Designing a nanobody against a bacterial Roadblock/LAMTOR2 domain-containing protein

The site on this bacterial Roadblock/LAMTOR2 domain-containing protein poses a problem of mixed chemistry. Nonpolar side chains lie among polar and acidic ones, and glycines leave stretches of helix backbone exposed. A binder has to cover the greasy parts while compensating any polar group that it takes away from water. All structures and outcomes described here come from computation, and none has been measured.

Target sequence: MDENVLATVRRLPGVRSAHLLTPLTSVAGLGDLEASQLSLLSALVGALGQASEGTGVGALSEAMIEGLNGSIVARSLGEDIGAIVVTEAKANLGLIRLELRKLPRSSP

Starting nanobody sequence: EVQLVESGGGQVETGGSLRLSCQASGSVSSVLSYAWFRQRPGKEREFVATINSIDGSTTYGSSVKGRFTISRDNAKSTVYLQMNSLKPEDTAVYYCYAQRLFKGSWGQGTQVTVSS

Co-folded model of the target and the binder:
């Protein structure tokens, strides 16, 4: 999946950065996140997925972390690929999530 | 896809030991972590142990910490659960689990029965 799929999301008001995540490898993106931060986010998404399955909620589709100064939105784009979007506090999360749902999905 | 096959279950006396194995095949290079879960009679499935595929770090459920050890042989794509000092409350079906970024895979389960 090409990083260009995130271009529309990156232009949305309040988006600081957007990145593709894959297991075990960093994926280049436009923004301020370092490889170690992306690696940490990949591990956290995996842990959320494990918890979601273990509690019977099912496969993880989307997760959101809300902080004092912004949010992180993670969304599945396939079994082994996802998008990470980092936002400012006043970003329109509804619009961001809508645009993420329009992204092409990868299948095994 | 990732396929998981557990083995090594059986019957053992209180205080005994068993080693469970989980053979992984398929898209194993995309697995972020492996875990063991168990389902005790009449209870919900519960977390037992997990091992990170990248750095090998491990985490355990409080009821098994100090008694159980999760480990991995990358060359054989096999995950192990060494169970020592077994108690009757450890009687359960034990499931191997593999977490890819957004998809998990479950094994069929293997029965462990600890007799008093």
């Amino acid at each position: 999946m090409d990083e260009n799929v995130l271009a529309t999301v990156r232009r949305l008001p309040g988006v600081r950065s957007a990145h593709l995540l894959t297991p075990l490898t960093s994926v280049a993106g436009l923004g301020d996140l370092e490889a170690s931060q992306l690696s940490l986010l990949s591990a956290l998404v995996g842990a959320l997925g494990q918890a979601s399955e273990g509690t019977g909620v099912g496969a993880l589709s989307e997760a959101m972390i809300e902080g004092l100064n912004g949010s992180i939105v993670a969304r599945s784009l396939g079994e082994d690929i996802g998008a990470i979007v980092v936002t400012e506090a006043k970003a329109n999360l509804g619009l961001i999530r809508l645009e993420l749902r329009k992204l092409p999905r990868s299948s095994p | 896809e990732v396929q998981l096959v557990e083995s090594g279950g059986g019957q053992v006396e209180t205080g005994g030991s068993l080693r469970l194995s989980c053979q992984a095949s398929g898209s194993v290079s995309s697995v972020l972590s492996y875990a063991w879960f168990r389902q005790r009679p009449g209870k919900e499935r519960e977390f037992v142990a997990t091992i990170n595929s990248i750095d090998g770090s491990t985490t355990y459920g409080s009821s098994v910490k100090g008694r159980f050890t999760i480990s991995r042989d990358n060359a054989k794509s096999t995950v192990y659960l060494q169970m020592n000092s077994l108690k009757p409350e450890d009687t359960a079906v034990y499931y191997c689990y593999a977490q890819r970024l957004f998809k998990g895979s479950w094994g069929q389960g293997t029965q462990v029965t600890v007799s008093s």

Residues are numbered sequentially along each chain, not by an antibody scheme. Each variant makes one swap in the binder and is compared with the best design so far. A swap is carried forward only where stated.

1. What does p.Ala35Val do in CDR1, the first of the nanobody's binding loops? It is expected to reduce affinity. The alanine only grazes target Gln50, and with valine the binder cannot be placed reliably on the target. A branched side chain may be hard to fit here, but there are no dependable new contacts to confirm that.

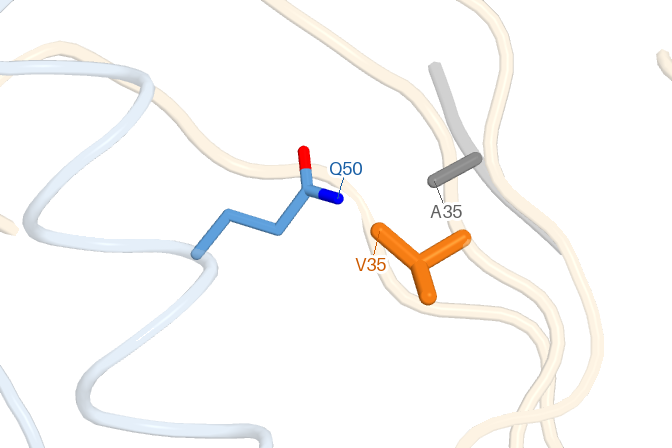
The swap p.Ala35Val beside target Gln50, with the old side chain gray, the new one orange and the target residue blue. These views use one predicted model apiece and draw its polar contacts as dashes; the text goes by what most predictions agree on, which may be fewer bonds.

2. How does p.Ile54Val fare in CDR2? It is about level by the score, so isoleucine stays. Isoleucine rests against target Leu24, whereas valine, one carbon smaller, makes no lasting contact with the target. This suggests that the contact with Leu24 contributes little.

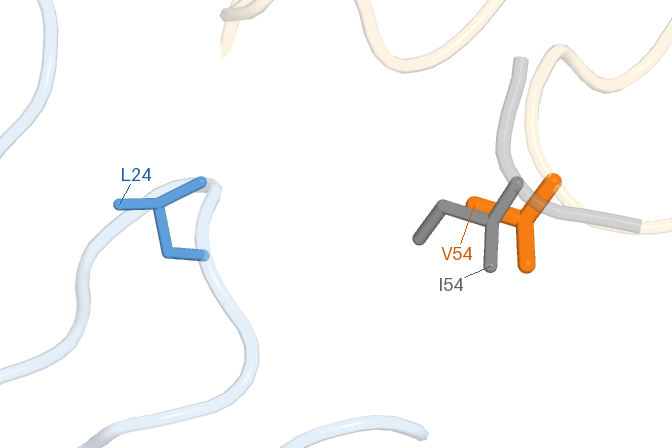
The swap p.Ile54Val with target Leu24.

3. What follows from p.Phe102Arg in CDR3? The swap is predicted to destabilize the complex. The phenylalanine nestles among target Val45, Leu60, Arg75, Ser76, Glu79, Ile81 and Gly82, and its backbone hydrogen-bonds to that of Glu79. The arginine variant has no trustworthy binding arrangement. A likely reason is that a charged group suits this largely nonpolar pocket poorly.

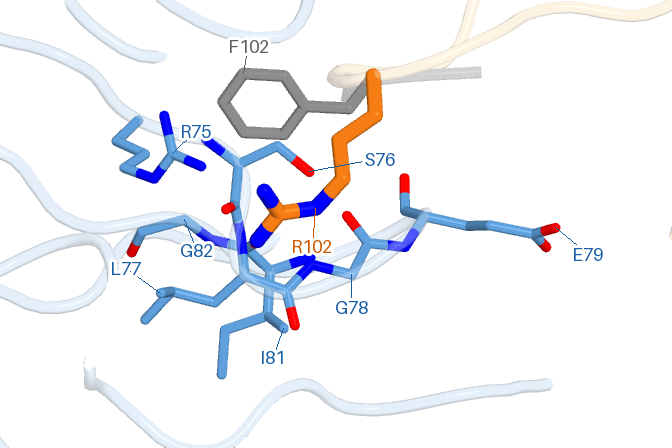
The p.Phe102Arg variant laid onto the earlier design's pose, near target Arg75, Ser76, Glu79 and Ile81.

4. What is the effect of p.Leu101Gln, next door in CDR3? It is expected to enhance affinity and is carried forward. Leucine lies against target Leu21, Thr22, Pro23, Ser42, Val45, Asp80 and Ile81. Glutamine packs less widely, against Leu21 and Asp80, but hydrogen-bonds to both the side chain and the backbone of Ser42. Satisfying this polar spot appears to be worth more than the lost packing.

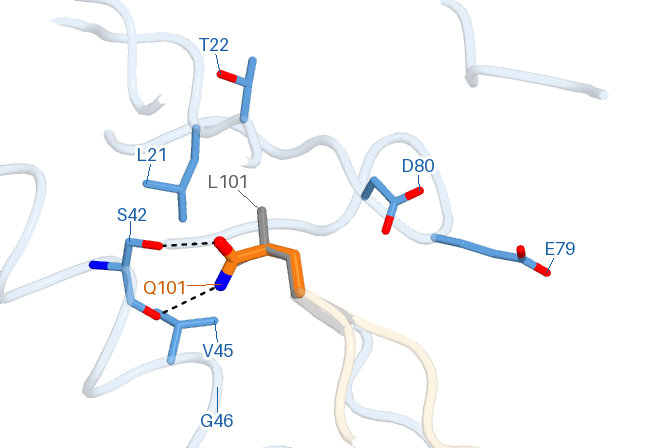
The swap p.Leu101Gln among target Leu21, Ser42, Val45 and Asp80.

5. How does p.Val28Thr in CDR1 compare? Predicted affinity is essentially unchanged, and valine remains. Neither side chain keeps up a contact with the target, which may be why the change in polarity matters so little. Elsewhere, binder Gln101 loses its packing against target Leu21 at no evident cost.

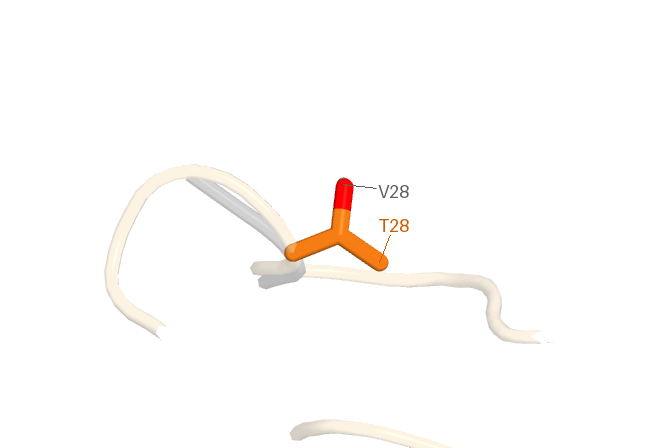
The swap p.Val28Thr, with no target residue close enough to be drawn.

6. What happens with p.Lys103Tyr in CDR3? This variant is inferior by the score. Lysine lies against target Glu79, while the tyrosine variant yields no reliable placement. A flexible, positive side chain plausibly suits this acidic loop better than a neutral ring, although the lysine is not seen to form a salt bridge.

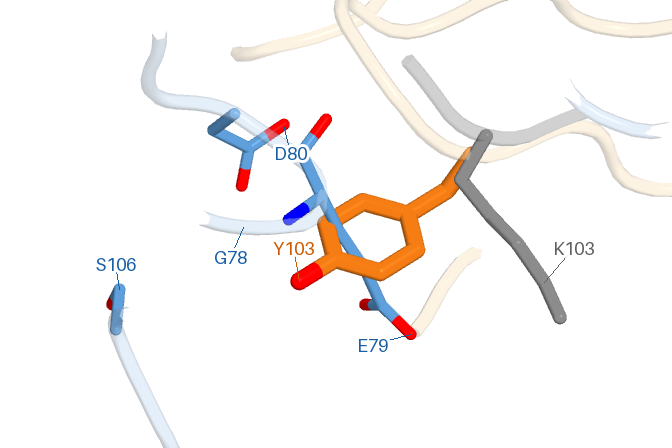
The p.Lys103Tyr variant laid onto the earlier design's pose, near target Gly78, Glu79 and Asp80.

7. What does p.Ser30Ile do in CDR1? It is predicted to stabilize the complex, and it joins Gln101 in the best design so far. Serine and isoleucine both touch target Pro23, so no new partner explains the gain. The larger hydrocarbon side chain may simply be a better match for proline's nonpolar ring.

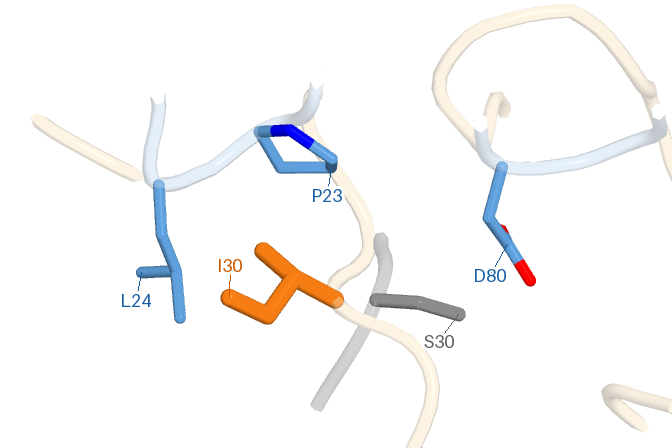
The swap p.Ser30Ile with target Pro23, Leu24 and Asp80.

8. How does p.Tyr97Phe fare at the start of CDR3? The variant is superior by the score, and the swap is kept. With or without its hydroxyl, the ring lies on target Gln50 and Glu53. Nearby, the backbone of binder Gly104 gains a hydrogen bond to target Glu53, and binder Trp106 reaches target Gly54, while binder Lys103 loses a backbone hydrogen bond with target Glu79. Removing the hydroxyl may let the loop settle closer to the target helix.

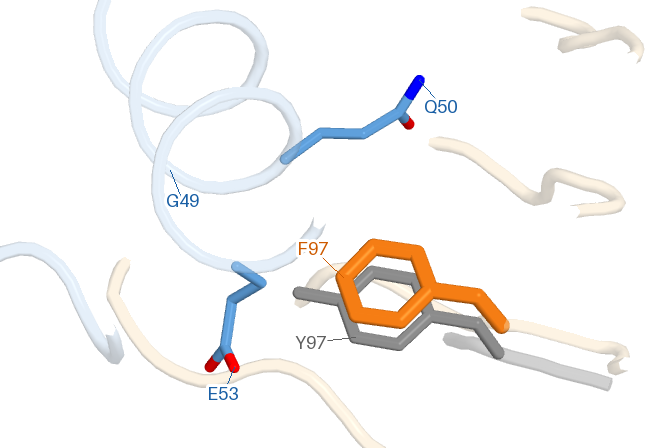
The swap p.Tyr97Phe beside target Gly49, Gln50 and Glu53.

9. What comes of p.Ile30Thr, back in CDR1? Affinity is expected to fall. Threonine keeps isoleucine's contact with target Pro23 and also touches target Asp80, so an added contact need not be a benefit. With both serine and threonine behind isoleucine, this position seems to prefer a larger, nonpolar side chain.

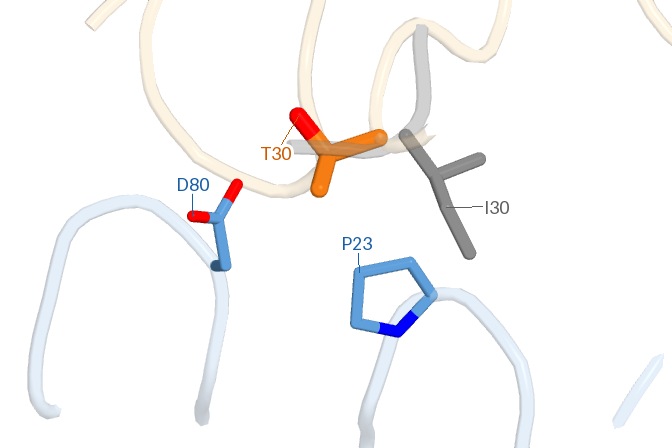
The swap p.Ile30Thr with target Pro23 and Asp80.

10. What is the effect of p.Phe97Thr in CDR3? It is predicted to destabilize the complex greatly. Where the ring covers target Gln50 and Glu53, threonine only brushes Gln50. Binder Gln99 also loses its contact with target Gly46 and its hydrogen bond to the Gln50 backbone, and binder Gln101 leaves target Leu21. New packing of binder Arg100 on target Asp80 does not make up for this. The ring probably supports its neighbors as well as covering the helix.

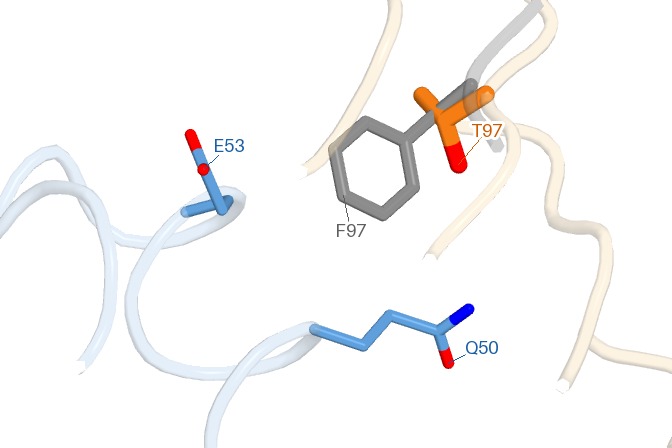
The swap p.Phe97Thr beside target Gln50 and Glu53.

11. How does p.Gly104Asn in CDR3 compare? By the score it is far inferior. Glycine hydrogen-bonds through its backbone to target Glu53, and no dependable model of the complex emerges with asparagine. Glycine fits tight spaces and adopts backbone angles that strain other residues, and either property could matter here.

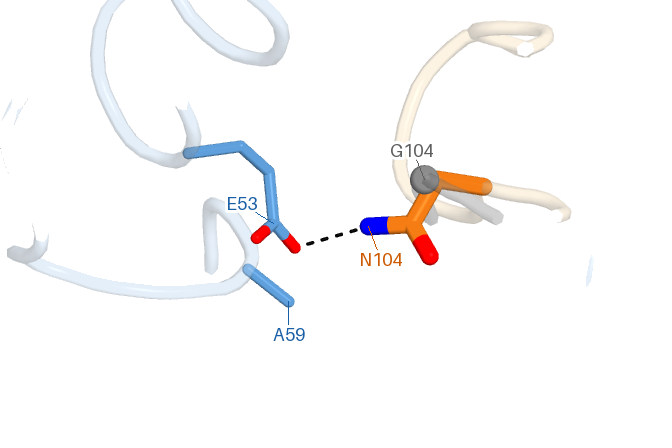
The swap p.Gly104Asn with target Glu53 and Ala59.

12. What does p.Gln99Met do in CDR3? The swap is expected to reduce affinity. Glutamine lies along target Gly46, Gly49 and Gln50 and hydrogen-bonds to the Gln50 backbone. Methionine retains only the packing on Gly49 and Gln50, and binder Arg100 shifts its packing from target Glu79 to Asp80. Methionine has similar reach but no amide, which points to the hydrogen bond as a useful part of glutamine's fit.

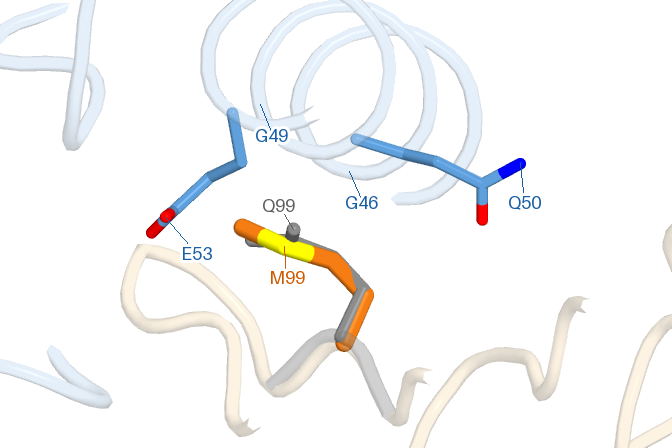
The swap p.Gln99Met along target Gly46, Gly49, Gln50 and Glu53.

13. What happens with p.Ala35Ser in CDR1? A less stable complex is predicted. Serine turns alanine's faint touch on target Gln50 into a hydrogen bond, so the contacts alone do not explain the result. A hydroxyl must shed water to enter an interface, and this bond may not repay that cost.

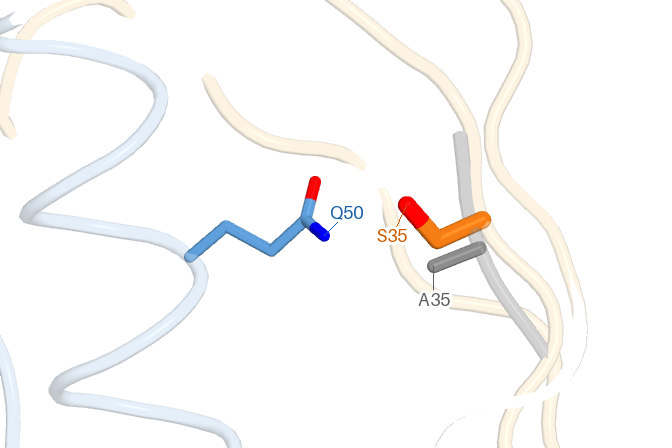
The swap p.Ala35Ser beside target Gln50.

14. What follows from p.Ile54Tyr in CDR2? The variant is inferior by the score. In the best design so far, isoleucine just skims target Ser26, and tyrosine does no more. Binder Ile30 and Arg100 gain packing on target Asp80, while binder Gln101 loses it on target Leu21. These scattered changes offer no clear cause, though the bulkier ring evidently finds no new partner.

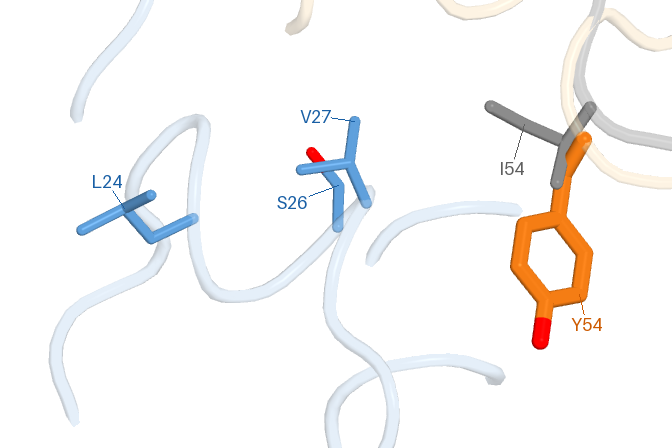
The swap p.Ile54Tyr with target Leu24, Ser26 and Val27.

15. How does p.Gln101Met fare in CDR3? It is expected to reduce affinity sharply. Glutamine at this stage contacts target Leu21, Pro23, Ser42 and Asp80. Methionine keeps all of these and adds Thr22, but loses the hydrogen bonds to Ser42. Since leucine also lacks them and also trails glutamine, those bonds are the likeliest source of glutamine's advantage.

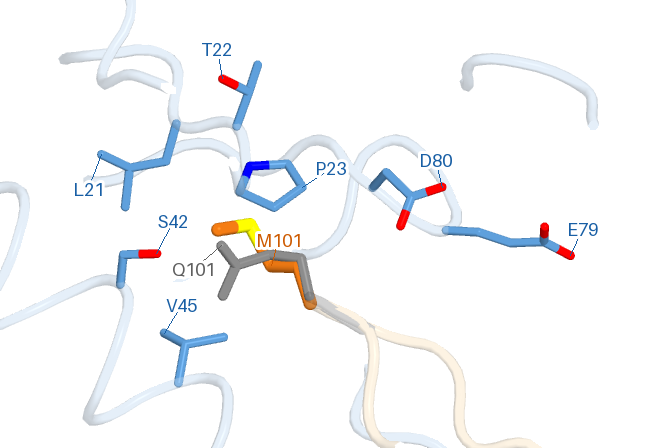
The swap p.Gln101Met among target Leu21, Thr22, Pro23, Ser42 and Asp80.

16. What comes of p.Ala35Thr in CDR1? The swap is predicted to destabilize the complex severely. Threonine hydrogen-bonds to target Gln50, which alanine hardly reaches, but binder Trp106 loses contact with target Gly54. Valine, serine and threonine differ in polarity, yet all are larger than alanine and all do worse. Limited room is the simplest shared explanation.

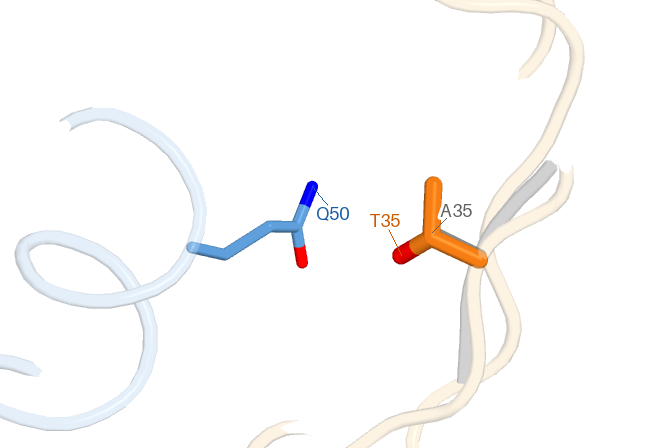
The swap p.Ala35Thr beside target Gln50.

17. How does p.Phe97Gly in CDR3 compare? It is much inferior by the score. The ring's packing on target Gln50 and Glu53 disappears, and glycine offers no steady contact in its place, although binder Arg100 gains packing on target Asp80. Together with the threonine result, this suggests that the position needs a broad side chain to reach the helix.

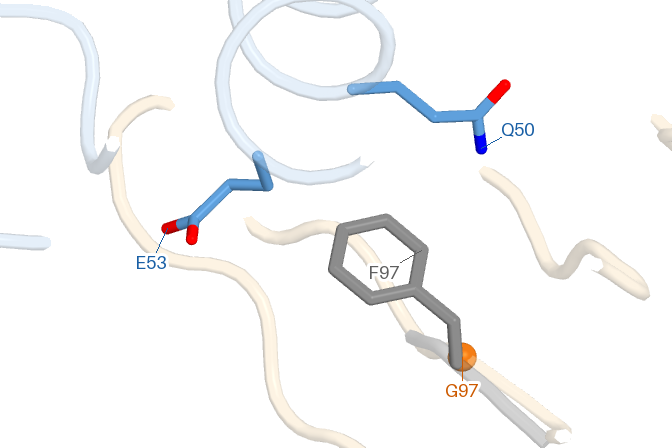
The swap p.Phe97Gly with target Gln50 and Glu53.

18. What is the effect of p.Phe102Met in CDR3? A large reduction in affinity is expected. Methionine keeps the backbone hydrogen bond with target Glu79 and all of phenylalanine's partners except target Arg75. Binder Lys103 even gains packing on target Ala59 and a backbone bond with Glu79, and binder Arg100 gains packing on target Asp80. The contacts hardly account for so large a loss. Perhaps a flat, rigid ring fills the pocket better than a flexible chain.

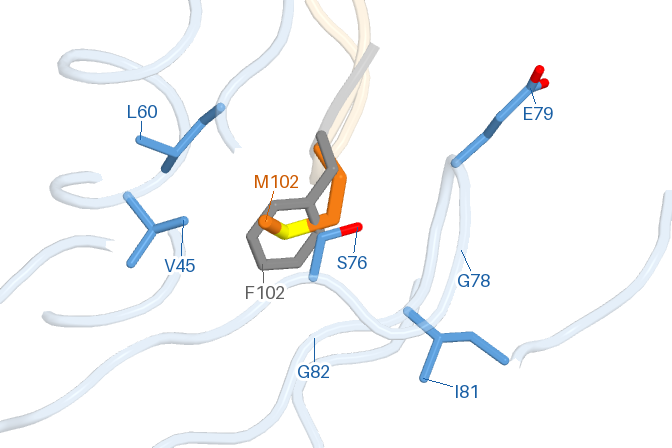
The swap p.Phe102Met among target Val45, Leu60, Ser76, Glu79 and Ile81.

19. What does p.Gly104Arg do in CDR3? It is predicted to destabilize the complex strongly. Glycine's backbone bonds to target Glu53, and the arginine variant cannot be positioned with any certainty, despite offering that glutamate an opposite charge. As asparagine also fares badly, the trouble probably lies in adding a side chain here at all.

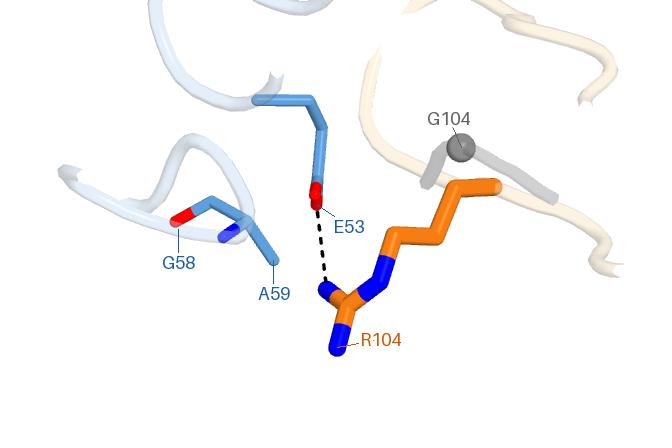
The swap p.Gly104Arg with target Glu53, Gly58 and Ala59.

The best design overall combines p.Ser30Ile, p.Tyr97Phe and p.Leu101Gln. It is far superior to the starting nanobody by the score, and its interface is predicted with confidence.

Final sequence: EVQLVESGGGQVETGGSLRLSCQASGSVSIVLSYAWFRQRPGKEREFVATINSIDGSTTYGSSVKGRFTISRDNAKSTVYLQMNSLKPEDTAVYYCFAQRQFKGSWGQGTQVTVSS

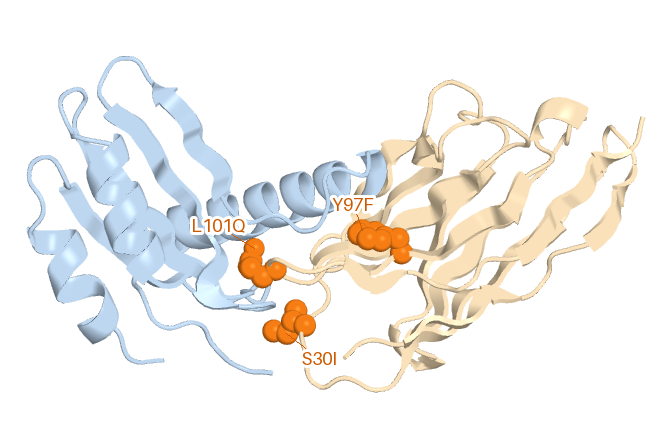
The whole final complex, with the target pale blue, the binder pale orange and the side chains that differ from the start as orange spheres.

Against this target, the predictions favor an interface carried mainly by CDR3, with aromatic rings for packing and amides for hydrogen bonding. Binder Phe102 occupies the pocket lined by target Val45, Leu60 and Ile81, and binder Phe97 covers target Gln50 and Glu53, where it does better without a hydroxyl. Glutamine is favored at binder positions 99 and 101, bonding respectively to the backbone of target Gln50 and to target Ser42.

Around this core, the predictions favor nonpolar isoleucine at binder position 30 against target Pro23, and lysine over tyrosine at binder position 103 beside target Glu79. Binder Arg100 forms salt bridges with target Glu79 and Asp80, and the framework's Phe37 and Trp106 lie on the target helix, though no variant tests these residues. Binder positions 28 and 54 tolerate a conservative swap without gaining from it.

The predictions disfavor enlarging binder Ala35 or Gly104, removing the ring at 97 or 102, putting methionine in place of either glutamine, and placing tyrosine at 54. An extra contact or hydrogen bond is not enough to raise predicted affinity here: the favored side chains appear to match both the chemistry of their target partners and the room available.